Designing a minibinder for a strand surface of PqqD

This site on coenzyme PQQ synthesis protein D (PqqD), from Pseudomonadota, presents a binder with mixed chemistry. Its strands display leucines, isoleucines and a tyrosine alongside exposed backbone groups, while the neighboring loops carry aspartates. A partner has to cover the nonpolar side chains while accommodating polar groups that would otherwise be bonded to water.

The target sequence is: MFSANARINKRQDQLTSEIDGKVILLEADSGKYFAFDDISTDIWNRLDTTPLLADLCNALAKDYDADLKTIQMDVYKLISMLASNNLIEISE

The starting design, a 94-residue minibinder, is: SKKLKKLKNLGNKMLDFFLRKYSEDKGEEGKEKKEKLEIEFRKQIKNGKSLEEVIKVAEKMKKVFLELFKDNPKLKKKVFIVTDFLIELSELLQ

The two are predicted to dock like this:
């Protein structure tokens, strides 16, 4: 679980593009490619301006008119996947 | 076109990556060469009139940076990885 004060920072050694509105990302150290769905793309793009996890979840819940706990679970799942693949760093 | 703009954006990100790695590899000693390479390649990417022309600029960048990283196999591998990414995406854009 992540603290409410967690800050999500994109790592530098990756390249992104968008195909059909969805992010395709290269992790340049491993050579692994990642294709994001619409929601993951939105979250990924929001990290540039909303890196605090609590603020990110609140903004998403508001914009999607969705239950905050549901949003938190989905965001935490994505953030965990991104961290495990060296796409982000989490600081506090 | 939208496709051309997307490939140019990717080309500029490729250049950013190579220049960052060059700066990390050479430090202050490479600063002037980094600046000259950046100006030259950003201009060539900007002036590309087709997907094919941008791909040719990417291949030129690959050749230049493979030579600059000739003594660093890890960085040479990254040049291939990043260049292949651009080429594969260009095929998806067509």
């Amino acid at each position: 679980m992540f603290s409410a004060n967690a800050r999500i920072n994109k790592r530098q050694d990756q390249l992104t593009s968008e195909i059909d509105g969805k992010v395709i990302l290269l992790e340049a150290d491993s050579g692994k490619y990642f294709a994001f769905d619409d929601i993951s793309t939105d979250i990924w793009n929001r990290l540039d301006t909303t890196p605090l996890l609590a603020d990110l979840c609140n903004a998403l819940a508001k914009d999607y008119d969705a239950d905050l706990k549901t949003i938190q679970m989905d965001v935490y799942k994505l953030i965990s996947m991104l961290a495990s693949n060296n796409l982000i760093e989490i600081s506090e | 076109s939208k496709k051309l703009k997307k490939l140019k954006n990717l080309g500029n990100k490729m250049l950013d990556f190579f220049l960052r790695k060059y700066s990390e590899d050479k430090g202050e000693e490479g600063k002037e060469k980094k600046e000259k390479l950046e100006i030259e390649f950003r201009k060539q990417i900007k002036n590309g009139k087709s997907l094919e022309e941008v791909i040719k600029v990417a291949e030129k960048m690959k050749k230049v940076f493979l030579e600059l990283f000739k003594d660093n196999p890890k960085l040479k591998k990254k040049v291939f990885i990043v260049t292949d990414f651009l080429i594969e995406l260009s095929e998806l854009l067509q």

All structures and binding outcomes here come from computational prediction rather than experiment.

The binder meets the target with two helices. Helix 1 lays Leu10, Lys13 and Phe17 against target Leu15 and offers basic side chains to target Asp13. Helix 4 covers the nonpolar strand residues with Ile81, Val82, Phe85, Leu89 and Leu93. Each design is compared with the reference, meaning the best design so far, which is initially the starting sequence.

The first design changes Phe17 to His in helix 1, where the phenyl ring rests against target Asp13, Leu15 and Ala28. It is a poorer predicted binder. Histidine keeps only the Leu15 contact, which suggests that its smaller, more polar ring covers this junction of strand and loops less well.

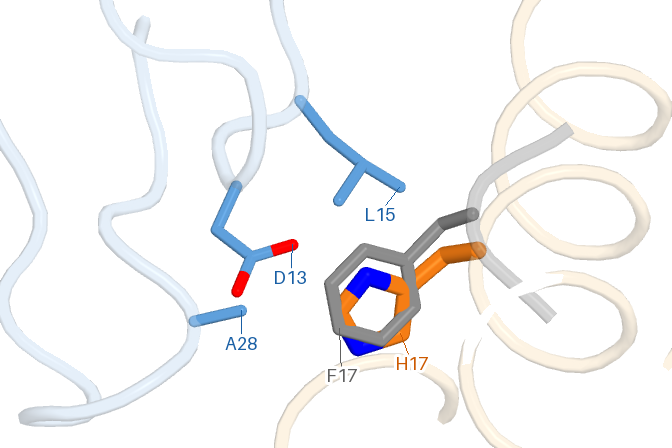
Phe17 to His, with the old side chain in gray, the new one in orange, and target Asp13, Leu15 and Ala28 in blue. Here and below, any dashes link polar atoms that lie close in one sampled model; the text counts only contacts that most of the models share.

On helix 4, Phe85 to Asn replaces a ring that lies across target Leu15, Ile24, Leu25, Leu26 and Tyr33. The design comes out far behind in the prediction. No reliable bound arrangement emerges, so new contacts cannot be assigned, but a short amide probably leaves the middle of the nonpolar patch uncovered.

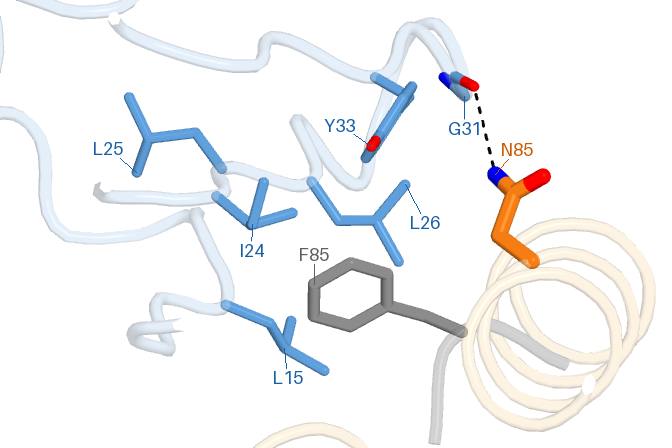
Phe85 to Asn, with target Leu15, Ile24, Leu25, Leu26 and Tyr33.

Phe85 to Val puts a small, branched hydrocarbon in place of the same ring over the same strand residues. This is computed to be strongly unfavorable. Again the binder cannot be placed with confidence. Being nonpolar is apparently insufficient here without the reach and breadth of a ring.

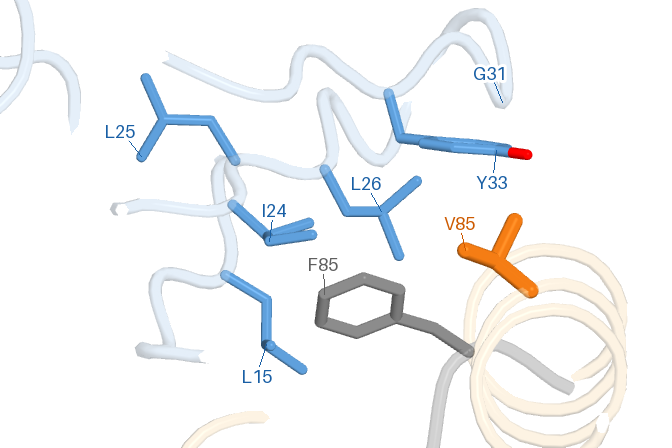
Phe85 to Val, facing target Leu15, Ile24, Leu25, Leu26 and Tyr33.

Back on helix 1, Phe17 to Ala trims the side chain touching target Asp13, Leu15 and Ala28 to a methyl group. The result is a much poorer predicted binder. Alanine only grazes Leu15. Taken with histidine, this suggests that the penalty grows as less of the target surface is covered.

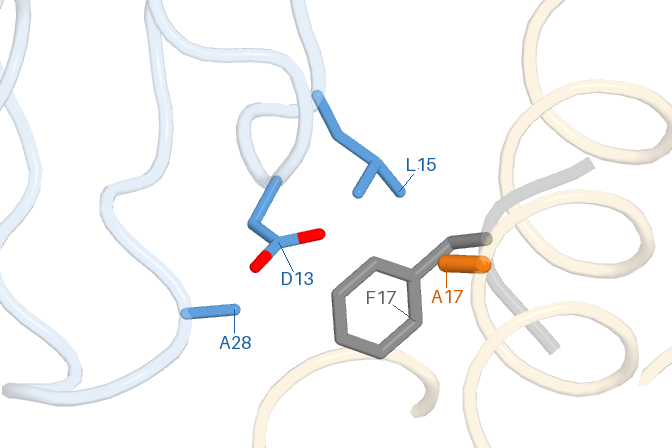
Phe17 to Ala, beside target Asp13, Leu15 and Ala28.

Val82 to Phe enlarges a helix 4 residue that sits against target Leu15. This design falls far behind in the prediction and yields no dependable model of the complex. A likely explanation is that the space suits valine, and that a ring keeps the surfaces from closing together.

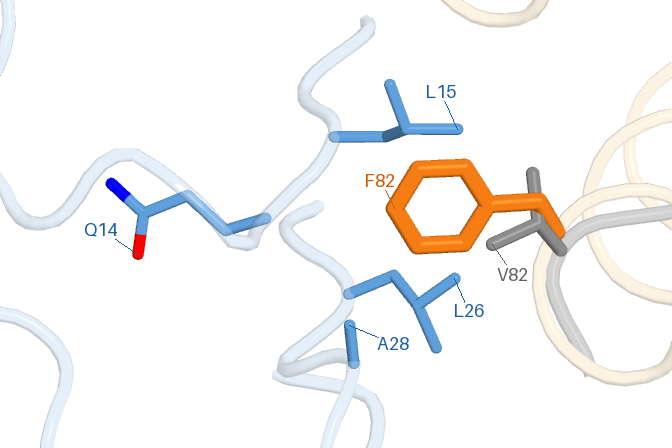
Val82 to Phe, near target Gln14, Leu15, Leu26 and Ala28.

Farther along helix 4, Glu88 to Val replaces a side chain that both hydrogen bonds to target Tyr33 and lies against it. This is a much better predicted binder, and it becomes the reference. Val88 gives up the hydrogen bond but stays against Tyr33, and binder Leu89 gains a contact with target Ser17. The tyrosine ring probably prefers a compact nonpolar neighbor to a carboxylate, whose hydrogen bond may not repay the cost of shedding water.

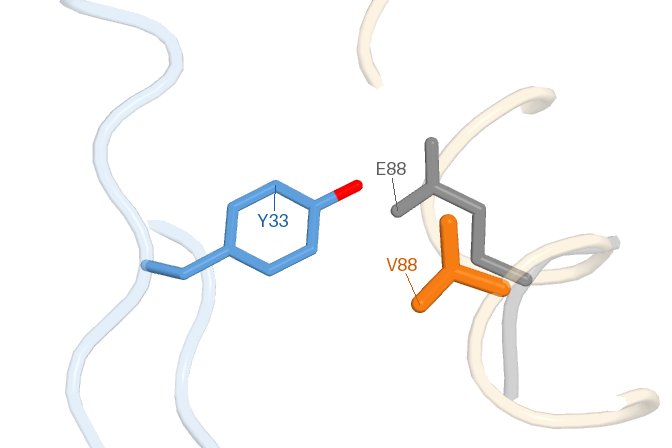
Glu88 to Val, next to target Tyr33.

With Val88 carried forward, Arg20 to Lys alters a helix 1 residue that forms a salt bridge with target Asp13. The prediction is essentially unchanged, and the reference keeps arginine. Lysine makes the same salt bridge, so nothing here seems to require a guanidinium group.

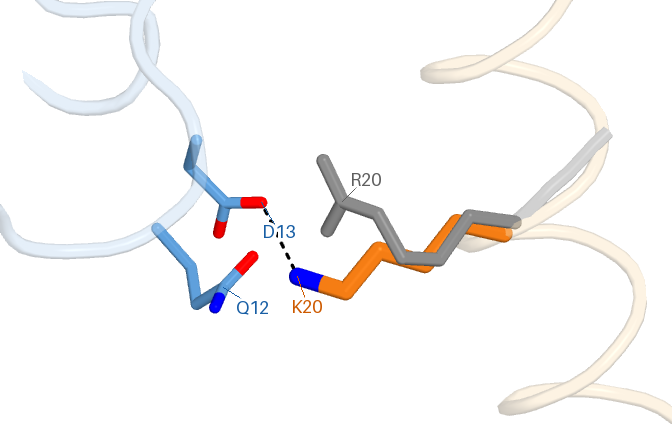
Arg20 to Lys, with target Gln12 and Asp13.

Leu89 to Pro changes a helix 4 residue that now touches target Ser17, Ile19 and Ile24. The substitution is computed to be highly unfavorable, and the binder's placement becomes uncertain. Proline lacks the backbone amide hydrogen that a helix uses, so it may distort helix 4 as well as removing leucine's packing.

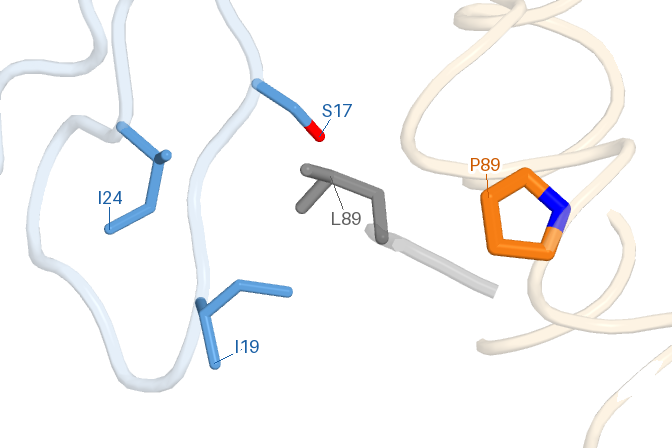
Leu89 to Pro, with the variant laid onto the earlier design's pose beside target Ser17, Ile19 and Ile24.

Ile81 to Lys introduces a charge where helix 4 meets target Leu26 and Gly31. It gives a much poorer predicted binder. Lysine retains Gly31 but loses Leu26, and binder Leu89 no longer reaches target Ser17. A flexible, charged chain seems a poor cover for the leucine, and the loss two turns away may reflect a shift in how the helix sits.

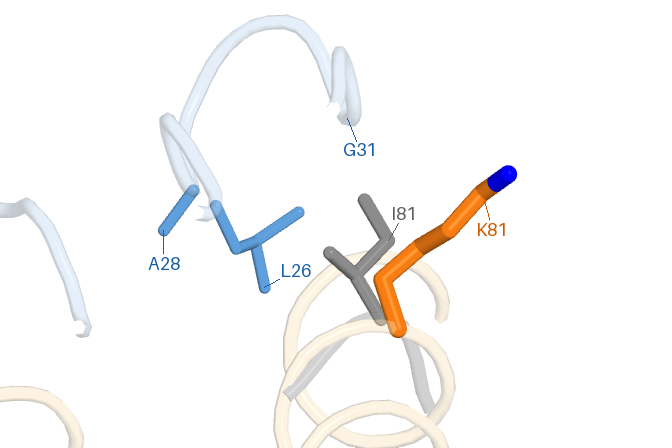
Ile81 to Lys, near target Leu26, Ala28 and Gly31.

Val82 to Met exchanges the short, branched neighbor of target Leu15 for a longer, flexible one. The design comes out far behind in the prediction. Methionine still touches Leu15, and binder Arg20 gains a hydrogen bond to target Gln12, so the contacts do not explain the result. Crowding is plausible, since both methionine and phenylalanine are larger than valine.

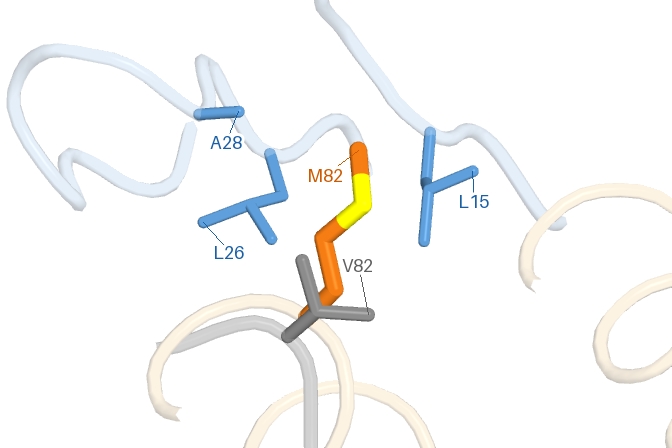
Val82 to Met, with target Leu15, Leu26 and Ala28.

Near the start of helix 1, Lys6 to Arg changes the donor of a hydrogen bond to the backbone of target Glu18. The design is about level with the reference in the prediction, and lysine stays. Arginine makes the same bond, so either long basic side chain appears to serve.

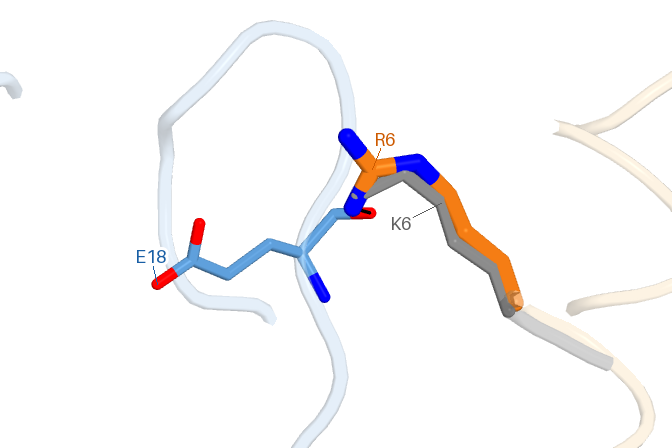
Lys6 to Arg, beside target Glu18.

Ile81 to Thr keeps a branched side chain at the contact with target Leu26 and Gly31, but shortens it and adds a hydroxyl. This is computed to be strongly unfavorable. Threonine holds Leu26 and loses Gly31. Binder Leu89 also loses target Ser17, although binder Lys21 gains a salt bridge to target Asp29. As with lysine, polarity at a nonpolar contact is the likely problem.

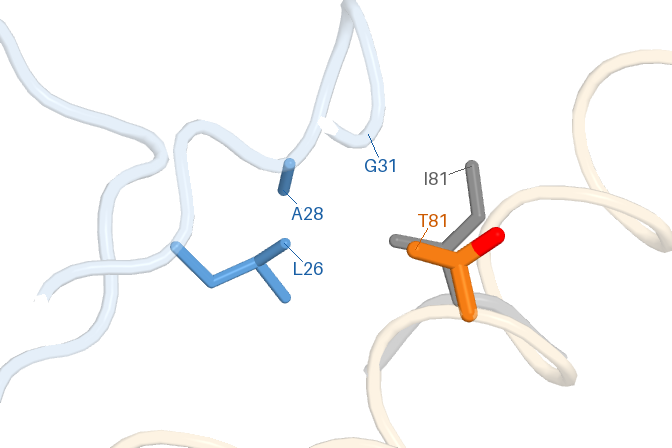
Ile81 to Thr, facing target Leu26, Ala28 and Gly31.

Ile81 to Val removes a single carbon from the side chain touching target Leu26 and Gly31. Predicted binding is about the same, and the reference retains isoleucine. Valine preserves both contacts. Because valine and threonine are nearly identical in shape, their different outcomes point to the hydroxyl, more than size, as threonine's liability.

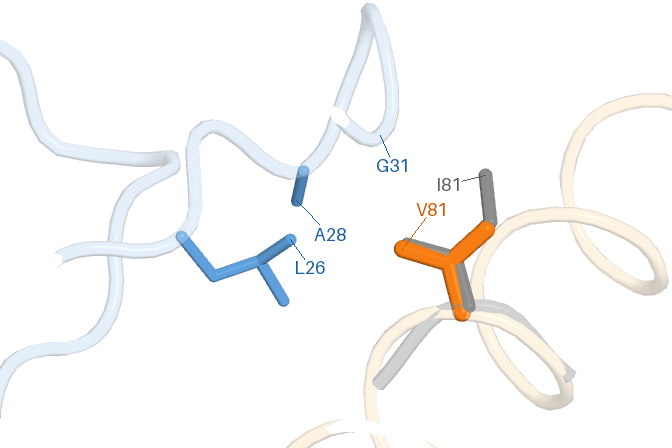
Ile81 to Val, with target Leu26, Ala28 and Gly31.

Leu89 to Ile moves the branch point of the side chain lying against target Ser17, Ile19 and Ile24. This design comes out ahead in the prediction and becomes the reference, carrying both Val88 and Ile89. Isoleucine touches Ser17 and Ile24 but no longer Ile19. The contacts alone do not account for the gain, though the more constrained side chain may fit the strands more snugly.

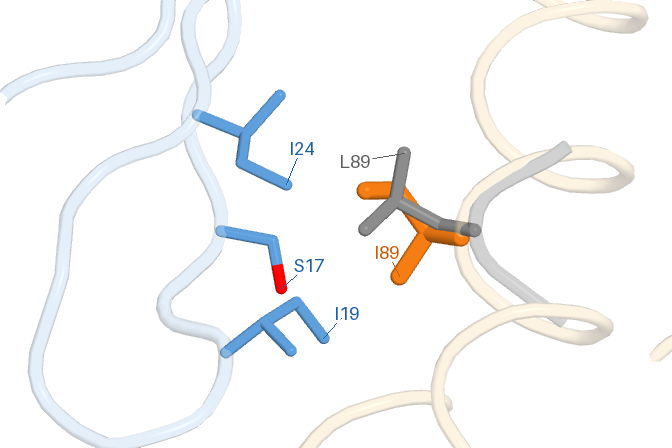
Leu89 to Ile, near target Ser17, Ile19 and Ile24.

On this new background, Lys6 to Arg again replaces the lysine bonded to the backbone of target Glu18. The substitution is computed to be roughly neutral and is not kept. This time arginine only brushes Glu18, suggesting that this peripheral hydrogen bond contributes little.

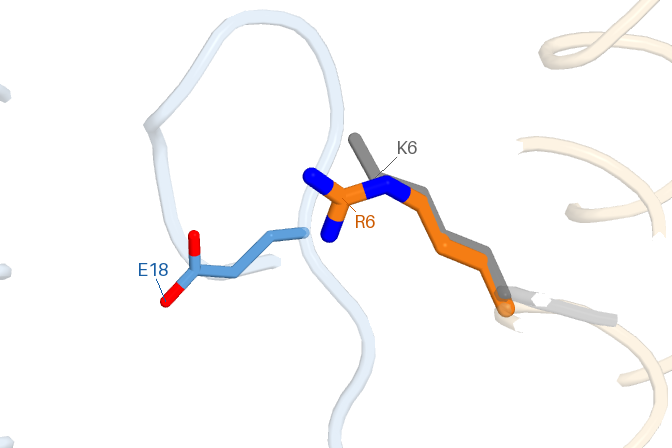
Lys6 to Arg, shown with target Glu18.

Arg20 to Phe puts an aromatic ring in place of a side chain that rests on target Gln12 and pairs with target Asp13. Predicted binding hardly moves, and arginine remains. Phenylalanine makes no salt bridge and only glancing contact with Gln12. The ion pair seems dispensable, perhaps because it is exposed to water and binder Lys21 can also partner Asp13.

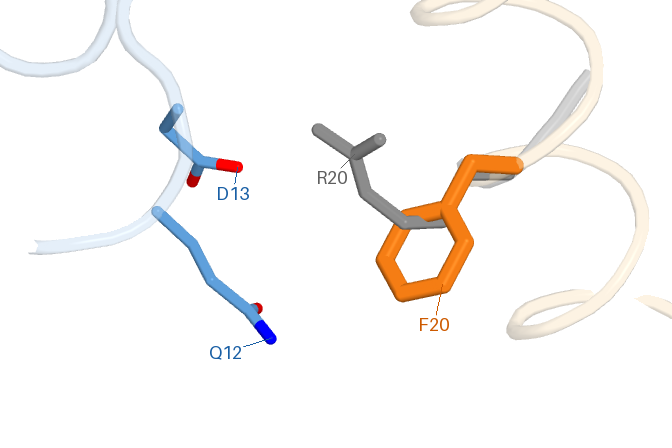
Arg20 to Phe, beside target Gln12 and Asp13.

Phe85 to Tyr adds a hydroxyl to the ring that, in this reference, contacts target Leu15, Thr16, Ile24, Leu25, Leu26 and Tyr33. The two designs come out about even in the prediction, so phenylalanine stays. Tyrosine lies against Leu15, Leu26 and Tyr33, and hydrogen bonds to the backbone of Leu15, Ser17 and Ile24 and to the Ser17 side chain. Those bonds may just offset the cost of burying the hydroxyl and giving up some packing.

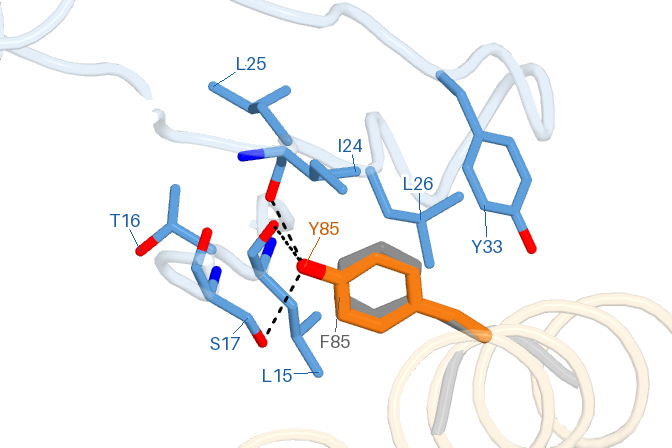
Phe85 to Tyr, among target Leu15, Thr16, Ser17, Ile24, Leu25, Leu26 and Tyr33.

Phe85 to Val, now alongside Val88 and Ile89, takes the ring away from that same group of target strand residues. It is a much poorer predicted binder, with no trustworthy bound arrangement. The substitutions farther along the helix apparently cannot make up for the missing aromatic side chain.

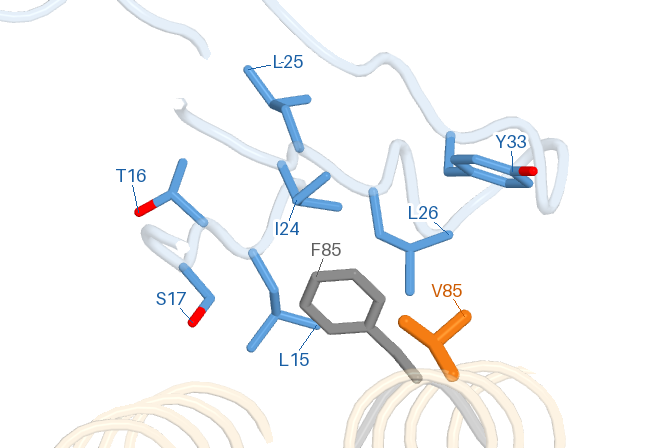
Phe85 to Val, with target Leu15, Thr16, Ser17, Ile24, Leu25, Leu26 and Tyr33.

The best design overall combines Glu88 to Val with Leu89 to Ile, and is a much better predicted binder than the start. Its sequence is: SKKLKKLKNLGNKMLDFFLRKYSEDKGEEGKEKKEKLEIEFRKQIKNGKSLEEVIKVAEKMKKVFLELFKDNPKLKKKVFIVTDFLIVISELLQ

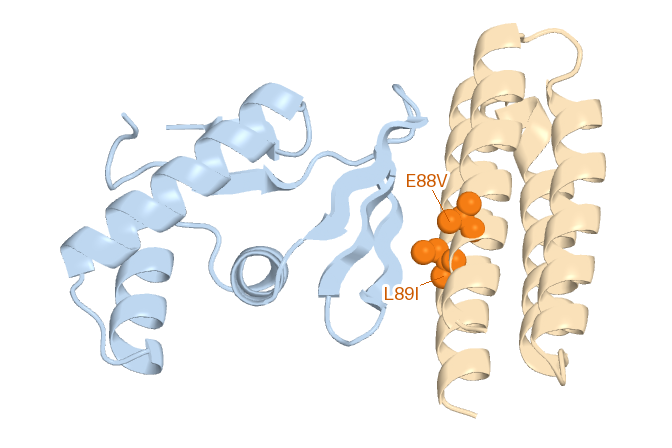
The whole final complex, with the target in pale blue, the binder in pale orange, and side chains that differ from the start as orange spheres.

In the confidently modelled final complex, helix 4 runs from a salt bridge between its Lys78 and target Asp29 to contacts of its Leu92 and Leu93 with target Ile19. On helix 1, Leu10 touches target Leu15, Lys13 hydrogen bonds to target Thr16, and Lys21 pairs with target Asp13. None of these binder positions is varied, so their importance is untested.

What the predictions favor is a closely fitted nonpolar face built around two aromatic binder residues: phenylalanine or tyrosine at 85, over target Leu15, Leu26 and Tyr33, and phenylalanine at 17, spanning target Asp13, Leu15 and Ala28. Around them they favor compact, branched hydrocarbons, with isoleucine or valine at 81, valine at 82, valine over glutamate at 88, and isoleucine over leucine at 89. The polar contacts from binder positions 6 and 20 appear to matter much less. The changes to avoid, by these predictions, are smaller side chains at 17 or 85, a polar or charged one at 81, extra bulk at 82, and proline at 89.